# Fitting a helical minibinder to an acidic patch on a PIN family toxin

How does a small protein grip a surface lined with carboxylates and other polar groups? Water already solvates these groups well, so a binder that covers them has to offer hydrogen bonds or opposite charges in return, while also fitting the nonpolar side chains among them. That is the problem posed by a largely helical site on our target, a bacterial protein described as a putative PIN family toxin component of a toxin-antitoxin system.

The target sequence: MISAVLDTNVLASGTVSSYNPPSQILDAWRLGQFELITSEHIINELYRTFQKPYFQNHISADDMISFIDLLQNESTITPITTKVSGVAVHPEDDIILATAVSAKADYLVTGDVRLLQKVGSTFREVKLVNPIDFLKILKQQT

The starting design, a minibinder of 92 residues: SSLREIILRHLMVITGKFKEARSRAEASSSPDRGAWMRELDVLQPMIREIEEIGARMARLDPGSAAYKALYKEGRAILKVLRERLKALMAAL

Structure prediction before any mutation:
């Protein structure tokens, strides 16, 4: 089974709209099409992201709580065992990379063009892909 | 999201994992195939039980004690089902 880490913005965006690639990726996860890997760091960052005005205006508090509960129970939570420093543009993205490497995930899914440009398509055997390309990969598995 | 919808969202993810586990066990030539198929046969009624809890919740007032009791029952069954299914998938 394909395994992937979704960056915080892919997770958060997936909760807001039914028609964008992040929401389709979450639907694929709910249908068992890939193993969703995350970490306490990403869950904590997601909680902070949900406090921003945009999300407060688009998602109820109950739906935020229920989504975090779903992740905590139904995703694979990995400890971060590998140090990554100075690789990403922002230090918090180094910890997302460390999550993917620590779990030996097949993919890291991110819409951050600057992260993709700086790191490239592969980091320590983890493939970095945008959400649209990840959906294509899921559709091609047999 | 209602408490009923929460139960059904957890069940959807678990049902996807169950279908994957059944597919892998059915295709396996491992001597353990029979034991894995027996475990899946134990787990399948638990999925049906949560589906029935969801159906019963749909006919109740969400504010009622009966509705909330069914939610707690559904969460307890989900916990057992999740743990056993995780162990099975790790063995496959």
């Amino acid at each position: 089974m394909i395994s992937a880490v979704l960056d915080t913005n892919v997770l958060a965006s997936g909760t807001v709209s039914s028609y964008n690639p992040p929401s389709q990726i979450l639907d694929a996860w709910r249908l068992g099409q890939f193993e969703l890997i995350t970490s306490e760091h990403i869950i904590n960052e997601l909680y902070r992201t949900f406090q921003k005005p945009y999300f407060q205006n688009h998602i109820s508090a109950d739906d935020m709580i229920s989504f975090i509960d779903l992740l905590q129970n139904e995703s694979t939570i990995t400890p971060i065992t590998t140090k990554v420093s100075g690789v990403a543009v922002h230090p918090e993205d180094d910890i997302i990379l460390a999550t993917a490497v620590s779990a030996k995930a097949d993919y890291l899914v991110t819409g951050d063009v600057r992260l993709l440009q700086k790191v490239g398509s592969t980091f320590r055997e983890v493939k970095l892909v945008n959400p649209i390309d990840f959906l294509k990969i899921l559709k091609q598995q047999t | 999201s209602s408490l009923r919808e929460i139960i059904l969202r957890h069940l959807m993810v678990i049902t996807g994992k169950f279908k994957e586990a059944r597919s892998r066990a059915e295709a396996s030539s491992s001597p353990d195939r029979g034991a894995w198929m027996r475990e899946l046969d134990v787990l399948q009624p638990m999925i049906r039980e949560i589906e029935e809890i969801g159906a019963r919740m749909a006919r109740l007032d969400p504010g009622s004690a009966a509705y909330k009791a069914l939610y707690k029952e559904g969460r307890a069954i989900l916990k057992v089902l999740r743990e056993r299914l995780k162990a099975l998938m790790a063995a496959l």

Nothing here is measured in a laboratory; the structures and outcomes are all computed predictions. The binder meets the target through its N-terminus and its first and third helices. Each mutant carries one replacement and is compared with the incumbent, meaning the best design so far.

## The N-terminus

The predicted interaction between the target and the Ser1Asn mutant suffers. The binder's Ser1 sits in a loop ahead of helix 1 and hydrogen bonds to the target's Asp63 through both backbone and side chain. Asparagine can also donate hydrogen bonds, but this mutant cannot be placed reliably on the target. Perhaps the short serine holds its hydroxyl at a distance that the longer amide cannot match.

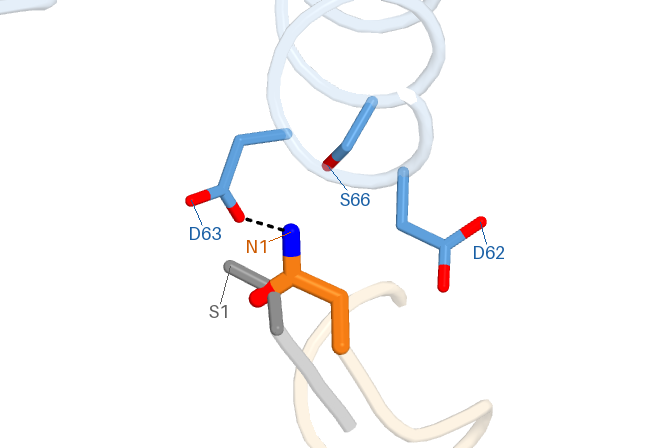
Ser1Asn near the target's Asp62, Asp63 and Ser66, with the old side chain in gray, the new one in orange and target residues in blue. Dashes in these pictures mark polar contacts in a single prediction; some don't hold up in repeat predictions, and the text doesn't count them.

With Ser1Tyr, the binder's modelled hold on the target is looser. Tyrosine keeps a hydroxyl but carries it at the far end of a ring, and the resulting geometry is uncertain. Taken with asparagine, it suggests that reaching the target's Asp63 depends on small size as well as polarity. Ser1 stays.

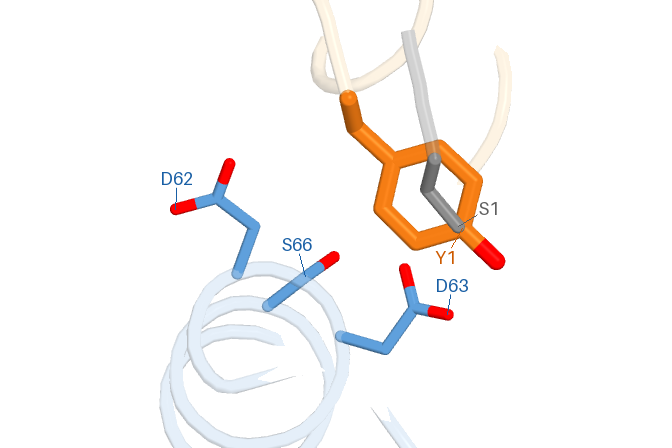
Ser1Tyr, with the target's Asp62, Asp63 and Ser66.

## Helix 3 and the far end of helix 1

For this binder, Arg75Val is predicted to hinder binding. Arg75, on the binder's helix 3, forms a salt bridge with the target's Asp69. Valine has neither the charge nor the reach to do so. The mutant yields no dependable model of the complex, but losing that ion pair is the natural explanation.

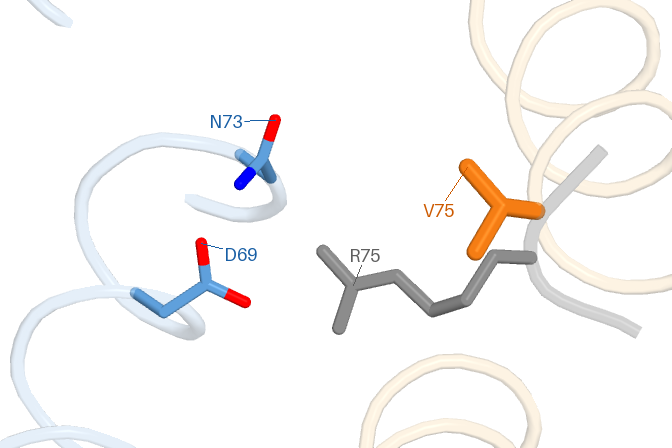
Arg75Val, with the target's Asp69 and Asn73.

The computed interaction benefits greatly from Glu20Trp. Position 20 on the binder's helix 1 rests against the target's Met1, a loop residue, both before and after the replacement. The partner is the same, so the gain probably lies in the quality of the contact: a broad indole ring suits methionine's nonpolar, sulfur-containing side chain better than a carboxylate does. This mutant becomes the incumbent, and Trp20 is carried forward.

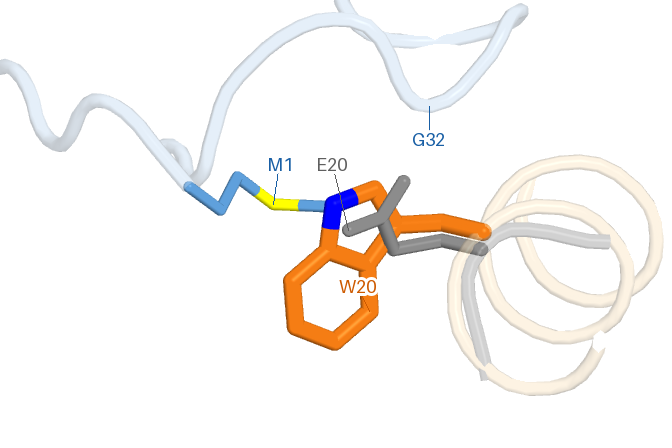
Glu20Trp, with the target's Met1 and Gly32.

Arg82Glu leaves the predicted hold far looser. From helix 3, the binder's Arg82 hydrogen bonds to the backbone of the target's Asn73, forms a salt bridge with Glu74 and lies against both residues. Glutamate cannot donate that hydrogen bond, and it would bring a negative charge up to Glu74. No convincing arrangement emerges for the mutant, which is consistent with attraction turning into repulsion.

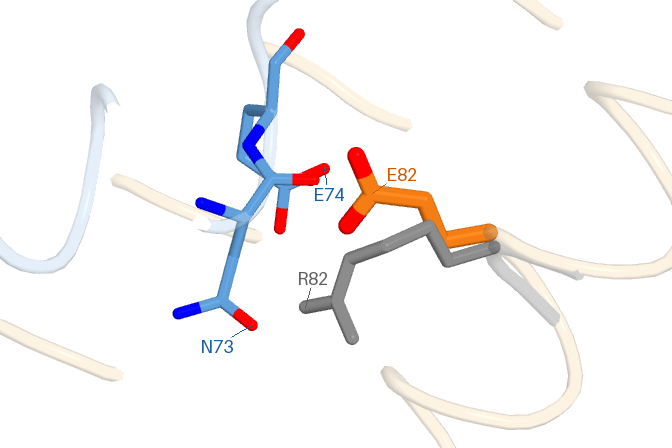
Arg82Glu, laid onto the incumbent's pose, with the target's Asn73 and Glu74.

Ile77Lys is expected to help binding. This position is also on the binder's helix 3, yet neither isoleucine nor lysine keeps up any contact with the target, so the contacts do not explain the gain. An added positive charge might favor an acidic site from a distance, though that is only a guess. Lys77 joins Trp20 in the incumbent.

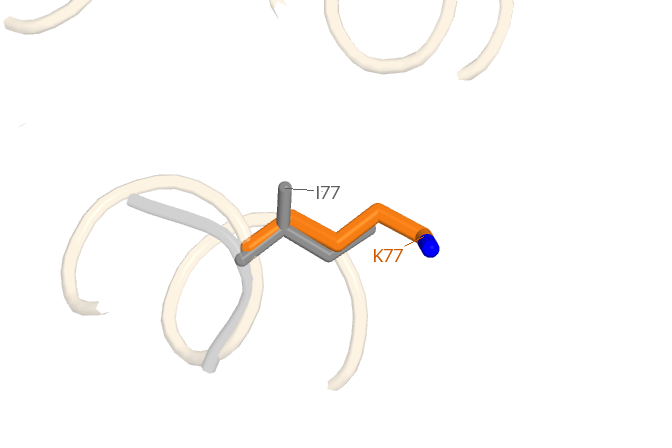
Ile77Lys, with no target residue near enough to be drawn.

## Along the face of helix 1

The modelled interaction suffers badly with Gly16Asp. The binder's Gly16 just grazes the target's Leu31 and Gly32, where a helix gives way to a loop. A light contact need not mean spare room, because glycine may fit precisely by having no side chain. Aspartate would add both bulk and charge there, which may be why the mutant finds no well-defined position on the target.

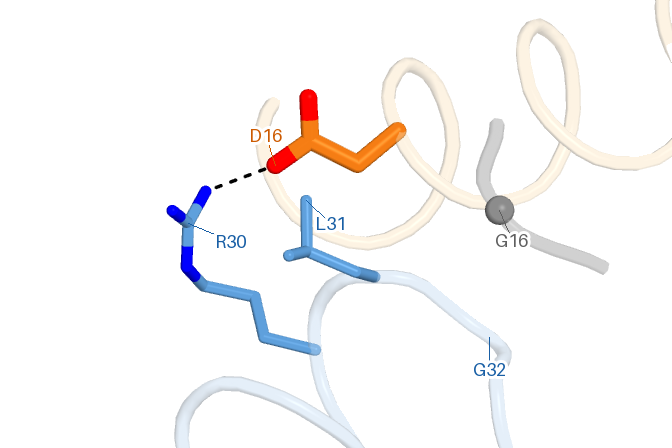
Gly16Asp, with the target's Arg30, Leu31 and Gly32.

After Ile6Thr, the computed grip is looser. Ile6, early in the binder's helix 1, packs against the target's Ser66, whereas threonine only brushes Ser66 and Asp69. A hydroxyl might seem a good match for these polar neighbors, but no hydrogen bond appears. The smaller side chain seems to give up packing and get nothing back.

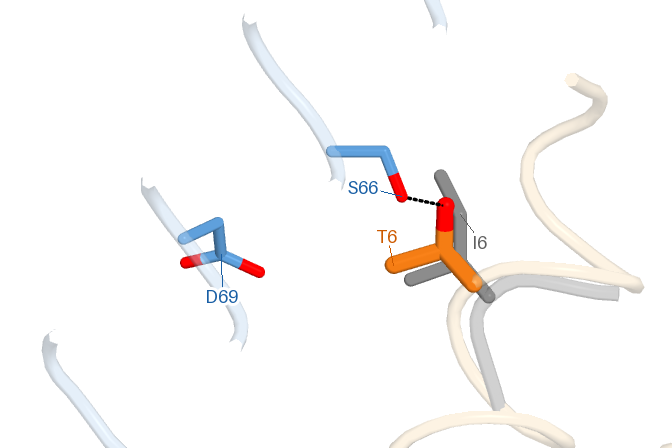
Ile6Thr, with the target's Ser66 and Asp69.

Ile14Gly is predicted to hinder binding severely. The binder's Ile14 leans on the target's Glu74, which, like any glutamate, has methylene groups to pack against as well as a charged tip. Glycine removes the side chain altogether and also tends to destabilize helices. Either effect could contribute, and the mutant's structure is too uncertain to separate them.

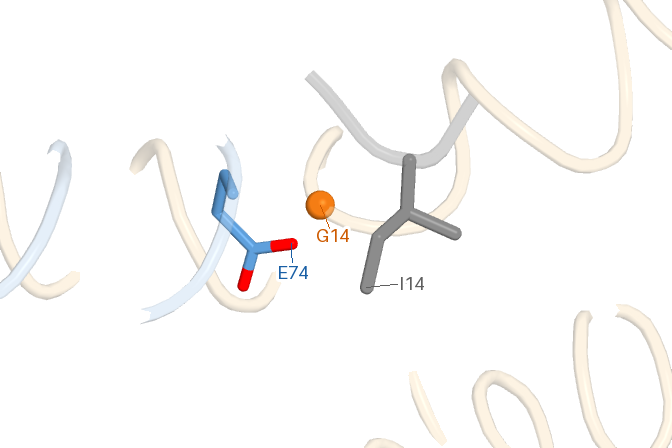
Ile14Gly, superimposed on the incumbent's pose, with the target's Glu74.

The predicted interaction between the target and the Ile14Met mutant suffers. Methionine still lies against the target's Glu74, so the contact survives, and the penalty is milder than with glycine. The remaining difference may come from shape, since a flexible, unbranched chain could fit less snugly than compact isoleucine.

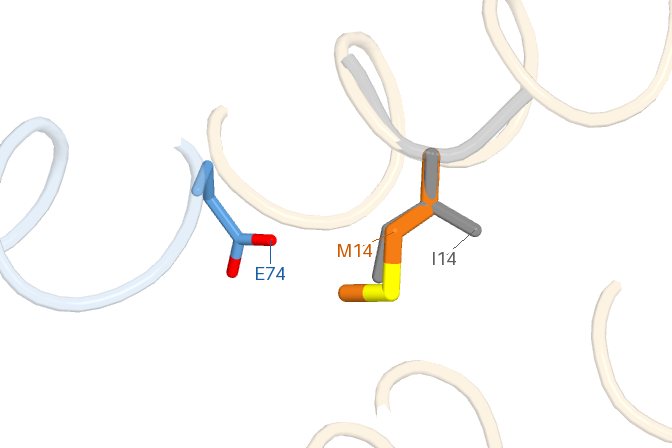
Ile14Met, with the target's Glu74.

Val13Glu makes the modelled hold much looser. The binder's Val13 nestles against the target's Trp29, Arg30 and Glu74. Glutamate could in principle pair with Arg30, but the mutant gives no trustworthy pose to support that idea. More likely, a carboxylate is costly to tuck between an aromatic ring and another acid, in a space that suits a small hydrocarbon.

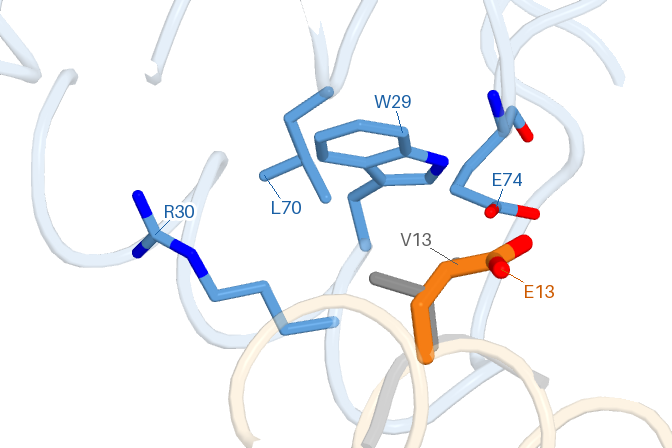
Val13Glu, laid onto the incumbent's pose, with the target's Trp29, Arg30, Leu70 and Glu74.

For this binder, His10Glu is expected to hinder binding greatly. Its His10 hydrogen bonds to the target's Asp69 and Glu74, and packs against those residues as well as Leu70 and Asn73. Glutamate would put a negative charge between the two acids and remove the donor that links them. How the mutant would sit is unresolved, but repulsion is a plausible cause.

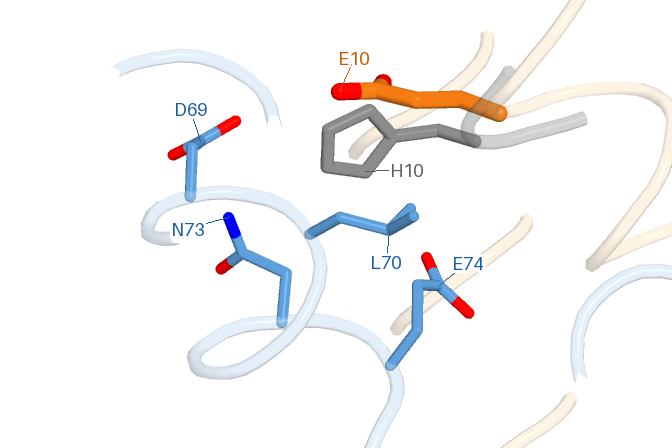
His10Glu, with the target's Asp69, Leu70, Asn73 and Glu74.

With Ile14Tyr, the computed interaction suffers heavily. Where isoleucine rests on the target's Glu74, tyrosine leaves the complex without a reliable geometry, possibly because its ring is too large. Glycine, methionine and tyrosine together suggest that the binder's position 14 needs a medium-sized aliphatic side chain, with isoleucine the best fit of those tried.

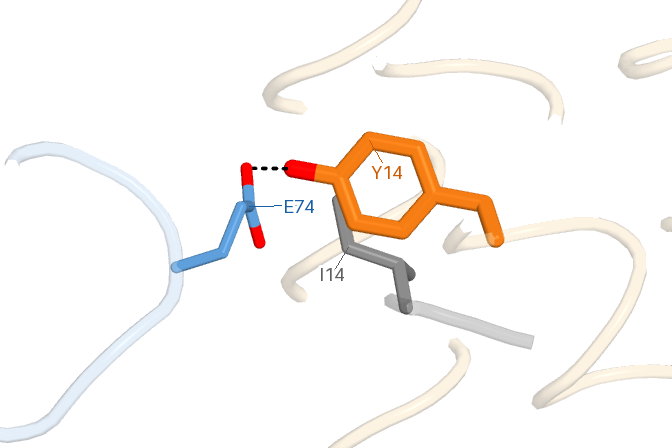
Ile14Tyr, with the target's Glu74.

Lys17Leu loosens the predicted hold by a wide margin. The binder's Lys17 donates a hydrogen bond to the backbone of the target's Glu74. Leucine is comfortable in a helix, but its side chain is shorter, uncharged and unable to make that bond. The mutant has no clear binding mode, and the missing amino group is the likely reason.

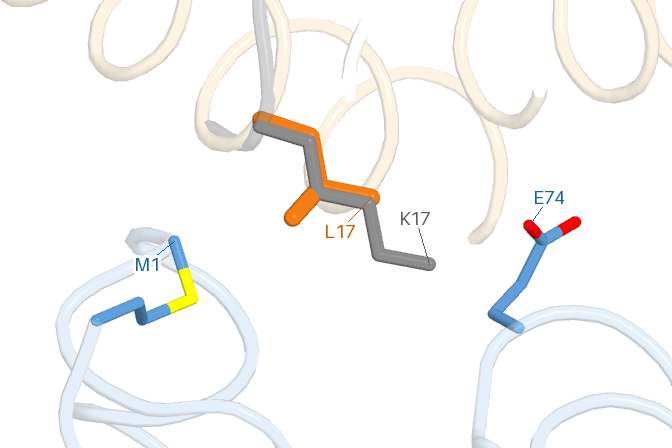
Lys17Leu, superimposed on the incumbent's pose, with the target's Met1 and Glu74.

His10Arg strongly hinders modelled binding. Arginine does form a salt bridge with the target's Asp69, and it still packs against Asn73 and Glu74, but histidine's hydrogen bond to Glu74 and its contact with Leu70 are gone. The effects also spread. The binder's Met89 gains a contact with the target's Met1, while the binder loses the backbone hydrogen bond from Ser1 to Asp63, the packing of Ile6 on Ser66 and the salt bridge from Arg75 to Asp69. The longer side chain seems to win its ion pair by shifting the rest of the interface.

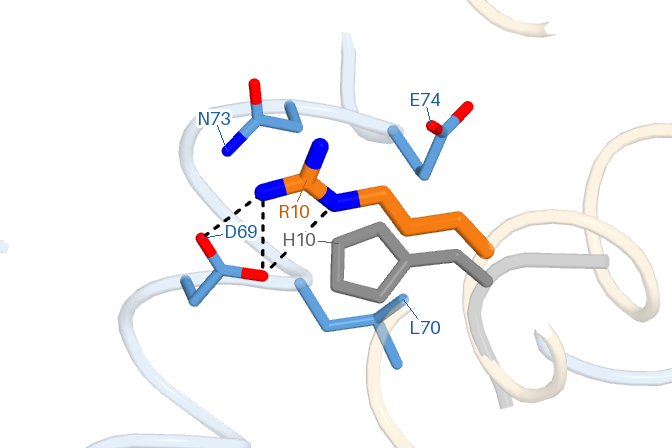
His10Arg, with the target's Asp69, Leu70, Asn73 and Glu74.

The predicted interaction between the target and the Arg9Asp mutant benefits. In the incumbent, Arg9 on helix 1 hydrogen bonds to the target's Ser66, whereas aspartate makes only glancing contact with the target's Leu70. Giving up a hydrogen bond and adding an acid near an acidic surface would ordinarily look unfavorable, and the contacts do not account for the result. Asp9 is carried forward with Trp20 and Lys77.

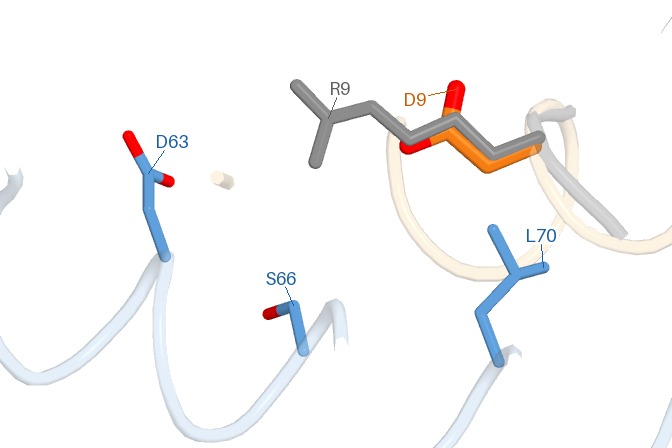
Arg9Asp, with the target's Asp63, Ser66 and Leu70.

With His10Ser, the expected hold is looser. Serine keeps a hydrogen bond and packing with the target's Glu74, but no longer reaches Asp69, Leu70 or Asn73. Elsewhere, the binder's Ser1 gains a hydrogen bond to the target's Ser66. The loss is smaller than with glutamate or arginine, perhaps because serine does part of histidine's job without adding repulsion or bulk.

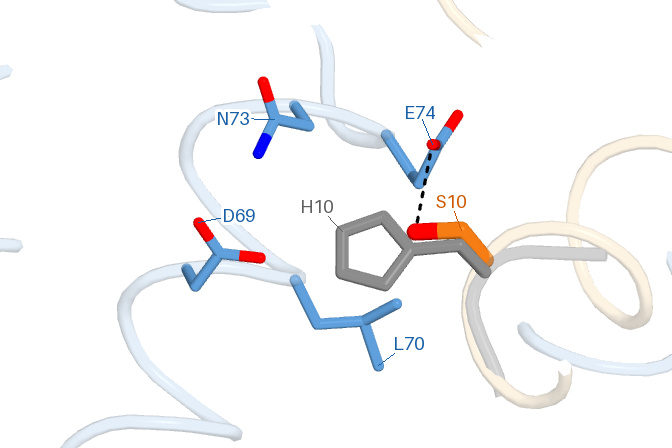
His10Ser, with the target's Asp69, Leu70, Asn73 and Glu74.

Val13Tyr is predicted to hinder binding sharply. Tyrosine retains valine's contacts with the target's Trp29, Arg30 and Glu74 and extends to Leu70, while the binder's Lys17 gains a salt bridge with Glu74. However, the binder's Ile6 comes away from the target's Ser66, and its Ile14 from Glu74. The ring may act as a wedge, touching more of the target itself while lifting other parts of helix 1 out of place. Val13 stays.

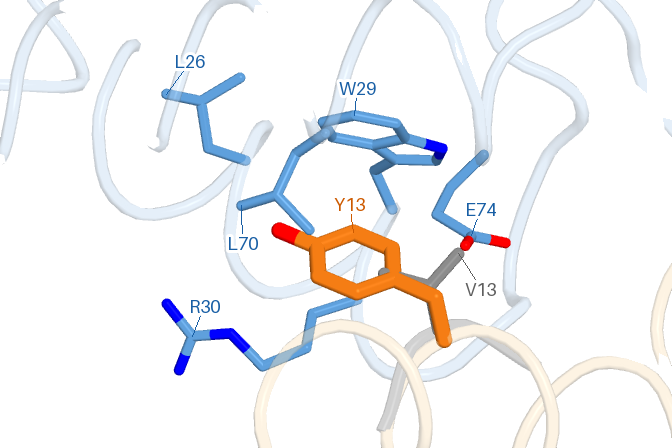
Val13Tyr, with the target's Leu26, Trp29, Arg30, Leu70 and Glu74.

## The interface as a whole

The best design overall combines Arg9Asp, Glu20Trp and Ile77Lys. It is predicted to bind far better than the starting design, and its interface is modelled with confidence.

Its sequence: SSLREIILDHLMVITGKFKWARSRAEASSSPDRGAWMRELDVLQPMIREIEEIGARMARLDPGSAAYKALYKEGRAKLKVLRERLKALMAAL

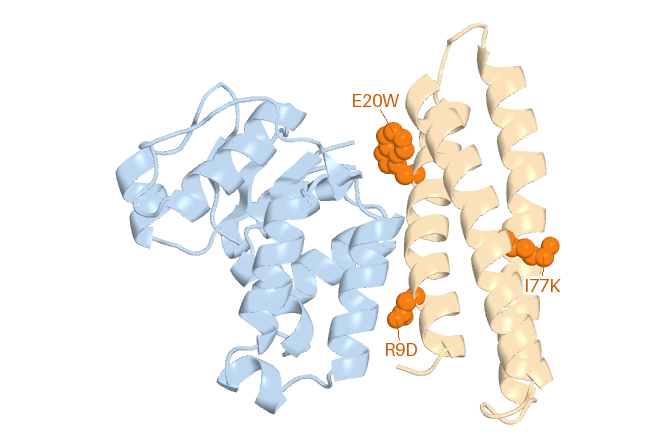
The final complex, with the target in pale blue, the binder in pale orange and the side chains that differ from the start as orange spheres.

The predictions favor a binder that surrounds the target's Glu74 with both polar and nonpolar partners. On the polar side, histidine at binder position 10 links Glu74 to Asp69, lysine at 17 bonds to the Glu74 backbone, and arginine at 82 pairs with its charge. Valine at 13 and isoleucine at 14 supply compact, branched packing. Farther out, the favored binder residues are serine at 1 for the target's Asp63, isoleucine at 6 for Ser66, arginine at 75 for Asp69, and glycine at 16 beside Leu31 and Gly32. Tryptophan at 20, against the target's Met1, brings the largest predicted gain. Aspartate at 9 and lysine at 77 are also favored, for reasons the contacts leave open.

The predictions argue against acids at binder positions 10, 13, 16 and 82, against trading the basic residues at 17 and 75 for nonpolar ones, and against trimming the isoleucines at 6 and 14. They also disfavor larger side chains at 1, 10, 13 and 14. At 10 and 13, a bigger residue can make an attractive new contact and still lower the predicted affinity, apparently because it disturbs the fit of the rest of the helix.